# Substitutions in a nanobody against a Ktedonobacter KOW domain-containing protein

The starting design was a 118-residue nanobody modelled against a KOW domain-containing protein from Ktedonobacter. All structures and outcomes here came from prediction, and no binding was measured.

Target sequence: MAEEQLQLGDRVQVIGQWPKGAKGKITRFVNDSSYAESLALVVFDRPHRLKGTVYPSSWYKPGKLQRI

Starting nanobody: QVQLQESGGGLVQAGGSLRLSCAASGTIDGDMPFGWYRQAPGKEREFVATILPGDYKRYADSVKGRFTISRDNAKNTVYLQMNSLKPEDTAVYYCAVQNDDDDPPYYWGQGTQVTVSS

Predicted structure:
Amino acid sequence: MAEEQLQLGDRVQVIGQWPKGAKGKITRFVNDSSYAESLALVVFDRPHRLKGTVYPSSWYKPGKLQRI
Amino acid sequence: QVQLQESGGGLVQAGGSLRLSCAASGTIDGDMPFGWYRQAPGKEREFVATILPGDYKRYADSVKGRFTISRDNAKNTVYLQMNSLKPEDTAVYYCAVQNDDDDPPYYWGQGTQVTVSS
Repeated sequence: MAEEQLQLGDRVQVIGQWPKGAKGKITRFVNDSSYAESLALVVFDRPHRLKGTVYPSSWYKPGKLQRI
Repeated sequence: QVQLQESGGGLVQAGGSLRLSCAASGTIDGDMPFGWYRQAPGKEREFVATILPGDYKRYADSVKGRFTISRDNAKNTVYLQMNSLKPEDTAVYYCAVQNDDDDPPYYWGQGTQVTVSS
């Protein structure tokens, strides 16, 4: 099983959290040695909306994302 | 479980300043982003600012250069310093922490009203 490292600029699909299936691009990575995993900022191809809030982007741990 | 409580809202004249506070209690994943959102009457709640560990900060374009987010980890509190306020900044301001496992993906405070008069 090949290890897949997500990188800045990658196109990804959200697979492990809302909104599952959403596509976007990683525009930021934040890593801190005191934490178990990095956080990636995904800017969605179009904003997603839930309960009166607009989400043009959201942060994800890499395990919630799949490169496409 | 996370509980968030905002304070510091109020009425201020255009050009003025306010400082909002968000006190967090309960078990908090220190890796997850804290942020501020706002909702003006008749509009959707929208992103204002976020802060992550390592002092990473991100702002909506409409507030860059005027608002500053900061964090006091010892007090489990996040702040939003709002300078050069404009009438279009009038909104209910919400503190949020992103939730890793829940759907929807955030815990929210109750909101604090900011009103900027001309």

Residues are numbered sequentially along each chain, not by an antibody scheme.

The nanobody's Pro33 in CDR1 and Leu52 and Tyr56 in CDR2 covered a hydrophobic patch formed by target Val30, Leu39 and Trp59. In CDR3, Gln98 hydrogen-bonded to target Ser58 and Trp59, while Asp100 and Asp101 formed salt bridges with target lysines. In the framework, Glu44 paired with target Arg49, and Arg45 made backbone hydrogen bonds with target Gly52 and Val54.

Each candidate carried substitutions in the best nanobody so far, called the parent, and was compared with it.

## Leu52→Tyr

Leu52 in CDR2 rested against target Val30, Leu39 and Trp59. Tyrosine pushed predicted binding sharply downward, and the parent was kept. No reliable pose emerged, so the new contacts were unknown. A rigid phenol ring may have been too large for the space leucine filled.

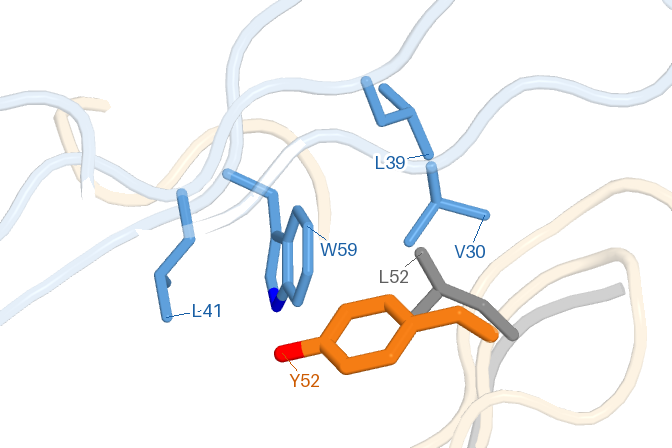
Leu52→Tyr overlaid on the parent's pose near target Val30, Leu39 and Trp59, with the old side chain gray, the new one orange and target residues blue. In every panel, a dashed line is a polar contact in that particular model; the text follows the consensus of the predictions, so the two can differ.

## Asp103→Asn

Asp103 in CDR3 only grazed target Trp18 and Leu50. The substitution yielded a tighter predicted binder, which became the parent. Asn103 packed against target Gln17 and hydrogen-bonded to the backbone of Trp18. An amide keeps aspartate's size but can donate hydrogen bonds, and losing a charge probably also eased burial of this acidic loop.

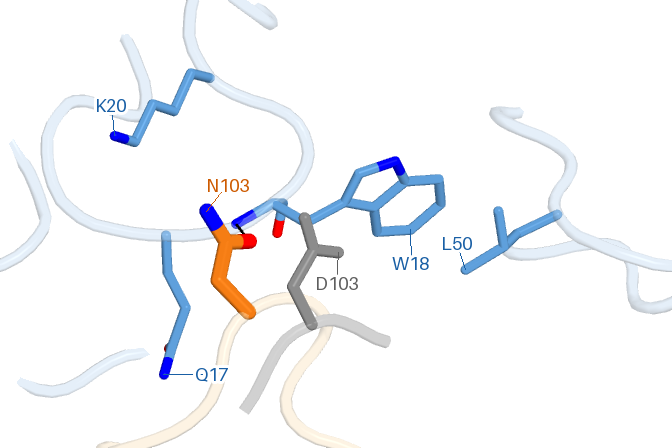
Asp103→Asn beside target Gln17, Trp18, Lys20 and Leu50.

## Tyr56→Glu/Pro105→Ile

Tyr56 in CDR2 hydrogen-bonded to target Arg28 and lay against it, Val30 and Trp59, while Pro105 in CDR3 touched target Gln17. The candidate was predicted to associate far less readily than the parent, which stayed. It had no dependable pose. Replacing an aromatic ring with a charge beside the hydrophobic patch may have been costly, but the two effects could not be separated.

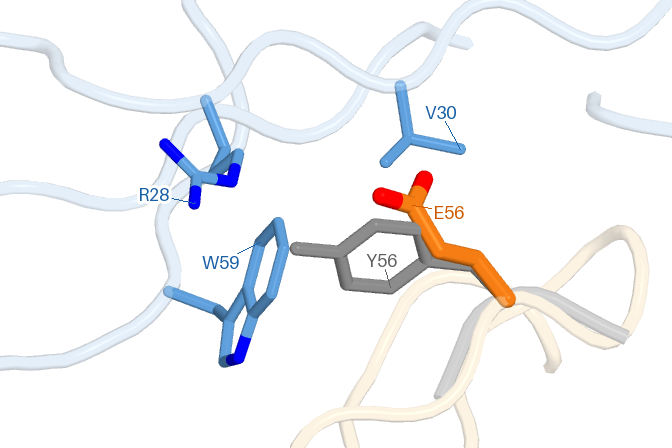
Tyr56→Glu overlaid on the parent's pose near target Arg28, Val30 and Trp59.

## Pro105→Asp

Pro105, the contact with target Gln17, was next changed alone. Modelled engagement was greatly reduced, and aspartate was discarded. Asp105 found no stable partner, and the nanobody's Asp100 lost its backbone hydrogen bond to target Gln17 and its packing on Lys61. Another negative charge may have unsettled an already acidic CDR3.

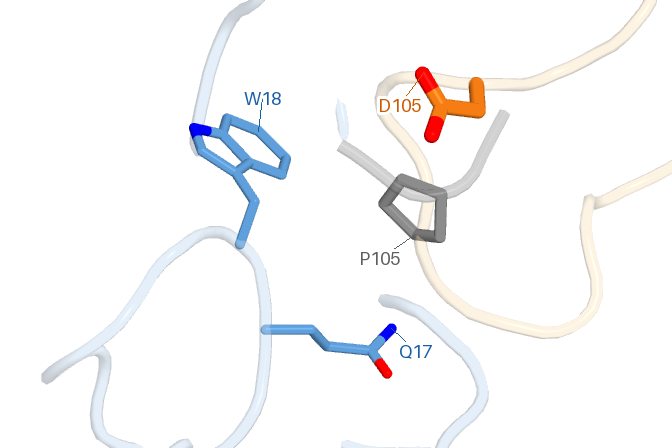
Pro105→Asp near target Gln17 and Trp18.

## Gly54→Asn

Gly54 in CDR2 brushed target Asp32 and Tyr35. Asparagine moved predicted binding downward and was not kept. It merely skimmed target Val30 and Asn31, and the nanobody's Asp31 lost a hydrogen bond to the backbone of target Ala36. Glycine may have suited this turn, though the contacts gave no clear explanation.

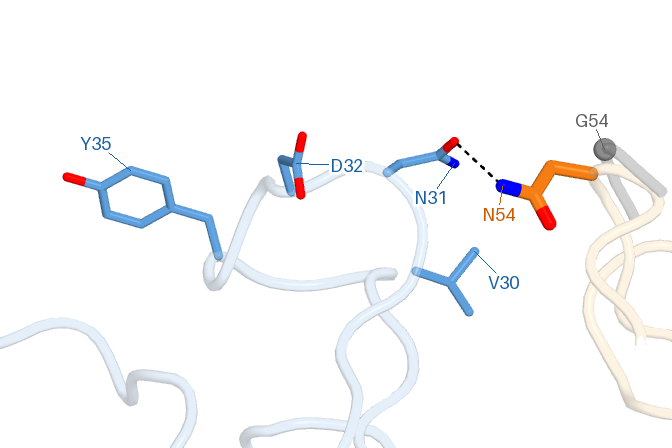
Gly54→Asn near target Val30, Asn31, Asp32 and Tyr35.

## Pro53→Phe/Pro105→Ser

Pro53 in CDR2 packed on target Tyr35 and made a backbone hydrogen bond to it, and Pro105 in CDR3 touched target Gln17. Together the substitutions gave a tighter predicted binder, and both were carried forward.

Phe53 lay against target Val30 and Tyr35, while Ser105 made no lasting contact. Nearby, the nanobody's Thr50 reached target Leu41, its Arg58 reached Val43, and its Lys57 backbone bonded to Arg28. The ring plausibly extended coverage of the hydrophobic patch, but neither substitution was tested alone.

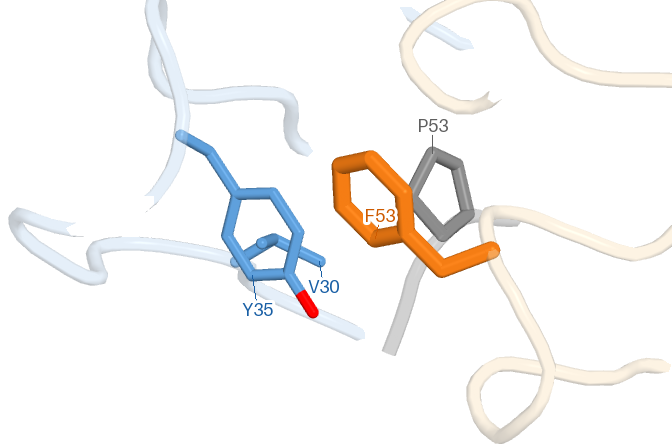
Pro53→Phe beside target Val30 and Tyr35, with the previous nanobody overlaid on the new pose.

## Leu52→Ile

Leu52 still touched target Val30, Leu39 and Trp59. The isoleucine candidate was predicted to associate less readily, so leucine remained. Ile52 kept target Leu39 and Trp59 but lost Val30. The nanobody's Phe47 also left target Pro56, and its Thr50 lost packing on Leu41 and a hydrogen bond to Trp59. Isoleucine branches closer to the backbone, suggesting that shape mattered here as well as hydrophobicity.

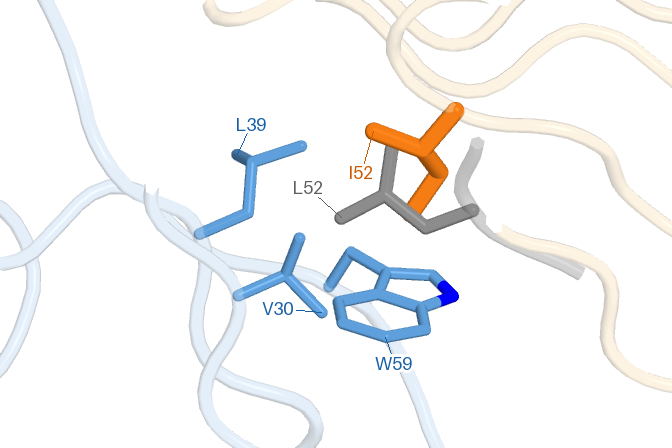
Leu52→Ile against target Val30, Leu39 and Trp59.

## Pro33→Ile

Pro33 in CDR1 sat against target Leu39 and Trp59. Computed engagement fell steeply with isoleucine, and the parent was retained. Ile33 touched the same residues, but the Phe47 and Thr50 contacts were again lost. Proline's compact ring and constrained backbone may have let the surrounding surface seat more closely.

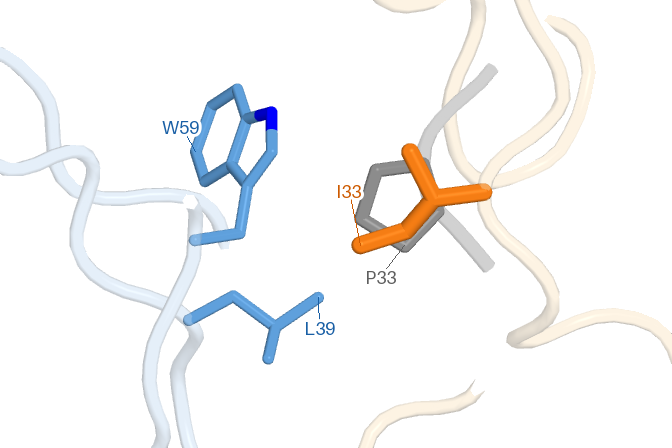
Pro33→Ile against target Leu39 and Trp59.

## Leu52→Phe/Asn103→Ser

Leu52 occupied the hydrophobic patch. In the current parent, Asn103 hydrogen-bonded to target Gln17, Ser58 and the Trp59 backbone, and packed on Gln17 and Tyr60. The pair drove predicted binding far downward and was dropped. No trustworthy pose resulted. Phenylalanine may have crowded the patch, as suspected for tyrosine, or serine may have been too short for asparagine's bonds.

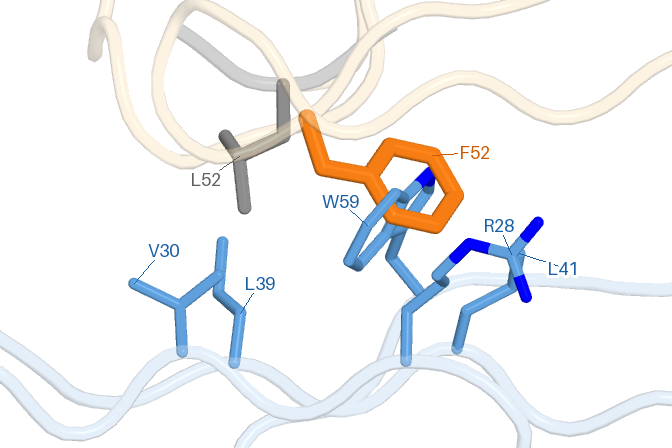
Leu52→Phe overlaid on the parent's pose among target Arg28, Val30, Leu39, Leu41 and Trp59.

## Pro104→Glu

Pro104 in CDR3 nestled against target Trp18, Leu50 and Tyr55. Glutamate yielded a much looser predicted binder and was not adopted. Glu104 formed a salt bridge with target Lys51 but gave up the hydrophobic packing, and the Phe47 and Thr50 contacts disappeared. An exposed ion pair was probably poor compensation for proline's fit and rigidity.

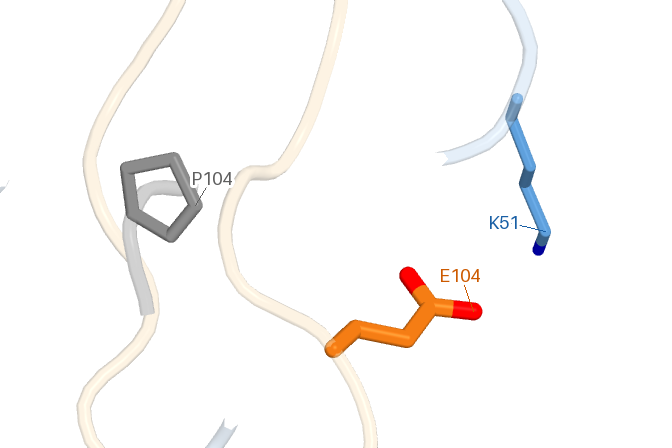
Pro104→Glu near target Lys51, with the parent overlaid on the new pose.

## Asn103→Gly

Asn103, with its hydrogen bonds to target Gln17, Ser58 and Trp59, was now replaced alone. The candidate was expected to associate far less readily, so asparagine stayed. Gly103 scarcely reached target Gln17 and Trp18. Removing the amide and adding flexibility likely loosened CDR3. The Phe47 and Thr50 contacts vanished too, a loss shared by substitutions at such different sites that it said little about any one.

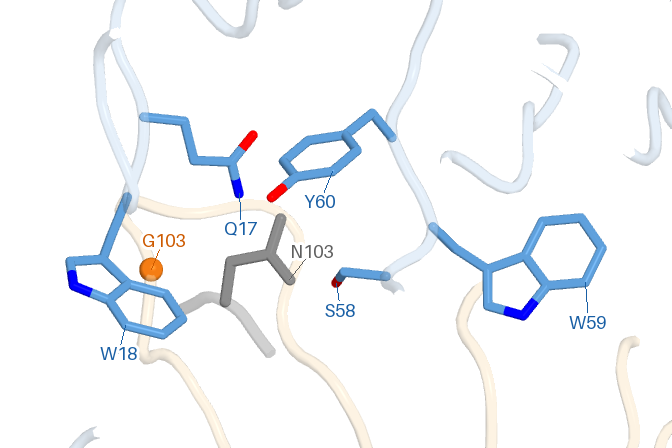
Asn103→Gly near target Gln17, Trp18, Ser58, Trp59 and Tyr60.

## Asn103→Met/Pro104→Asn

Asn103 supplied hydrogen bonds around target Gln17 and Ser58, and Pro104 packed on target Trp18, Leu50 and Tyr55. Predicted engagement was much reduced, leaving the parent unchanged. Met103 touched target Gln17, Trp59 and Tyr60 without hydrogen bonding. Asn104 bonded to target Tyr60 and the Trp18 backbone but lost Leu50 and Tyr55. Reversing the polar and nonpolar roles seemed unsuitable, although either substitution could have dominated.

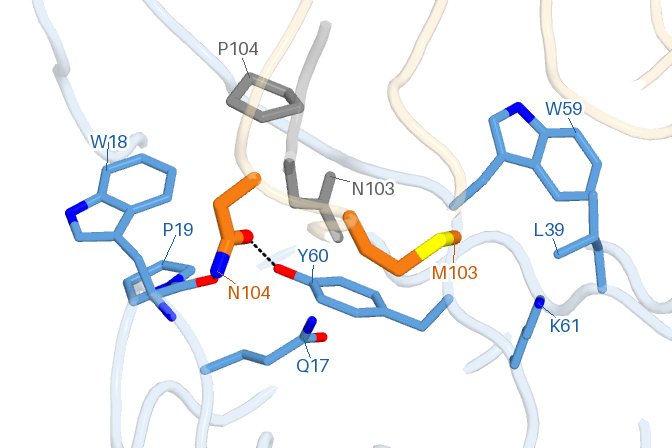
Asn103→Met/Pro104→Asn among target Gln17, Trp18, Trp59 and Tyr60.

## Asp31→Ser/Phe53→Ser

Asp31 in CDR1 lightly touched target Ala36 and Leu39, while Phe53 in CDR2 covered target Val30 and Tyr35. The serines pushed modelled binding strongly downward, and neither was kept. Ser31 packed on target Tyr35, and Ser53 hydrogen-bonded to Asp32 and Tyr35. Those bonds may not have repaid the lost aromatic packing, though the share due to position 31 was unknown.

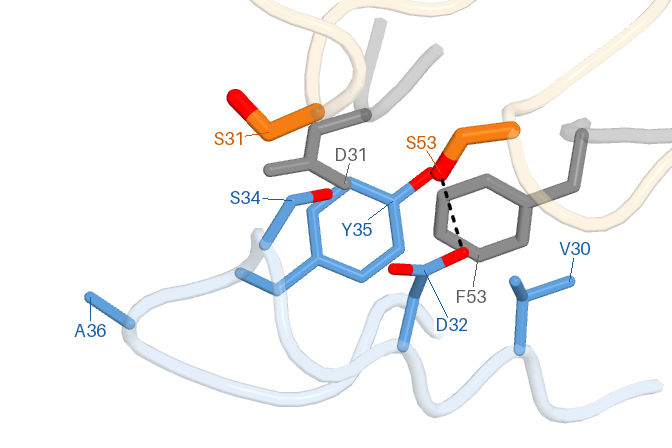
Asp31→Ser/Phe53→Ser near target Val30, Asp32, Tyr35 and Ala36.

## Asn103→Val

Asn103 linked CDR3 to target Gln17, Ser58, Trp59 and Tyr60. Valine produced a far looser predicted binder and was set aside. Val103 packed only on target Trp18. Like glycine and methionine, it had no hydrogen-bonding amide, which supported the inference that this site favored one.

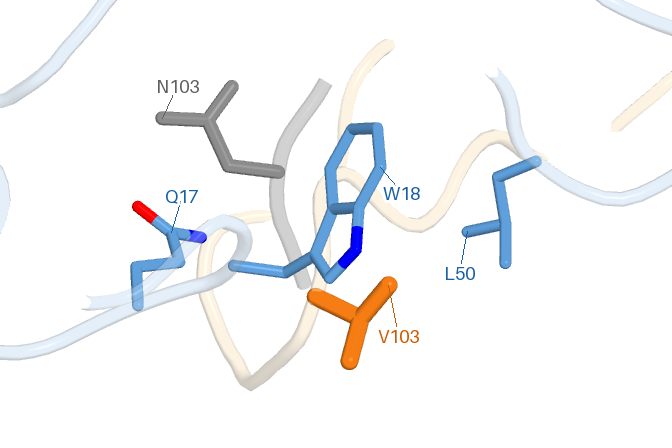
Asn103→Val near target Gln17, Trp18 and Leu50, with the parent overlaid on the new pose.

## Phe53→Met/Pro104→Leu

Phe53 lay on target Val30 and Tyr35, and Pro104 on target Trp18, Leu50 and Tyr55. The candidate was computed to associate much less readily, and the parent stood. Met53 kept target Tyr35, adding a backbone hydrogen bond, but lost Val30. Leu104 retained only target Trp18. Both replacements were hydrophobic, so ring shape may have mattered at one or both positions.

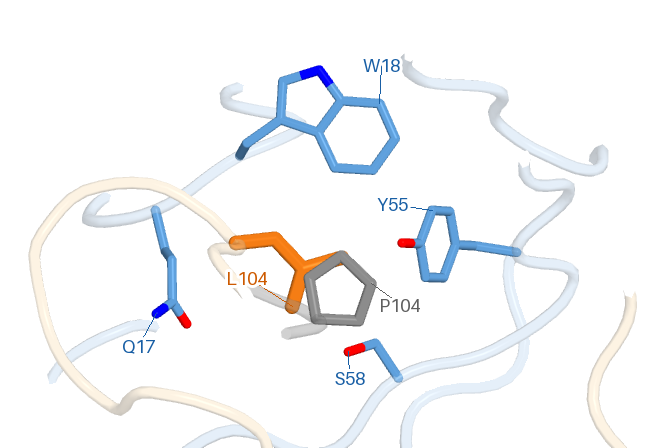
Pro104→Leu near target Gln17, Trp18, Tyr55 and Ser58, with the parent overlaid on the new pose.

## Asp101→Glu

Asp101 in CDR3 by now made only glancing contact with target Gln17. Glutamate improved predicted engagement and was carried forward. Glu101 itself had no consistent target contact, but its neighbors rearranged. The nanobody's Asp102 backbone bonded to target Gln17, and its Tyr106 to Ser58. Asn103 exchanged its bonds to target Gln17 and Trp59 for one to the Trp18 backbone. The benefit was probably indirect, through the loop's shape.

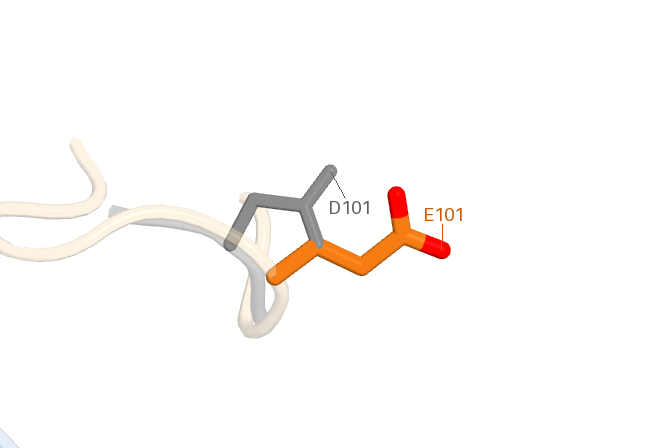
Asp101→Glu, with no target residue close enough to be drawn.

## The final design

The best design combined Pro53→Phe/Asp101→Glu/Asp103→Asn/Pro105→Ser. It was predicted to bind far better than the starting nanobody, with a confidently modelled interface.

Final nanobody: QVQLQESGGGLVQAGGSLRLSCAASGTIDGDMPFGWYRQAPGKEREFVATILFGDYKRYADSVKGRFTISRDNAKNTVYLQMNSLKPEDTAVYYCAVQNDEDNPSYYWGQGTQVTVSS

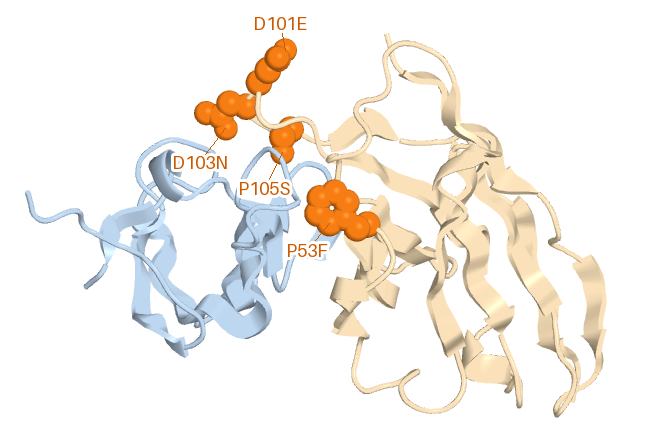
The final complex, with the target pale blue, the nanobody pale orange and the side chains that differ from the start as orange spheres.

## What this target wants from a binder

The predictions favored closely fitted nonpolar side chains over target Val30, Tyr35, Leu39 and Trp59. That meant proline at nanobody position 33 and leucine at 52, with glycine at 54 nearby. Phe53 and Tyr56 completed this surface, though they were only tested in paired substitutions.

In CDR3, the predictions favored a neutral amide at 103 beside target Gln17 and Trp18, and proline at 104 against target Leu50. Glu101 and Ser105 belonged to the best design without steadily touching the target.

Other contacts persisted but were never varied. The nanobody's Gln98 bonded to target Ser58 and Trp59, Asp100 paired with target Lys61, and Glu44 with target Arg49. Framework Tyr37, Arg45 and Trp108 held the target segment from Gly52 to Tyr55.

The predictions argued against aromatic or β-branched residues at 52, isoleucine at 33, glycine or hydrophobic residues at 103, and added negative charge at 104 or 105. They also disfavored giving up established hydrophobic packing for a new salt bridge or hydrogen bond.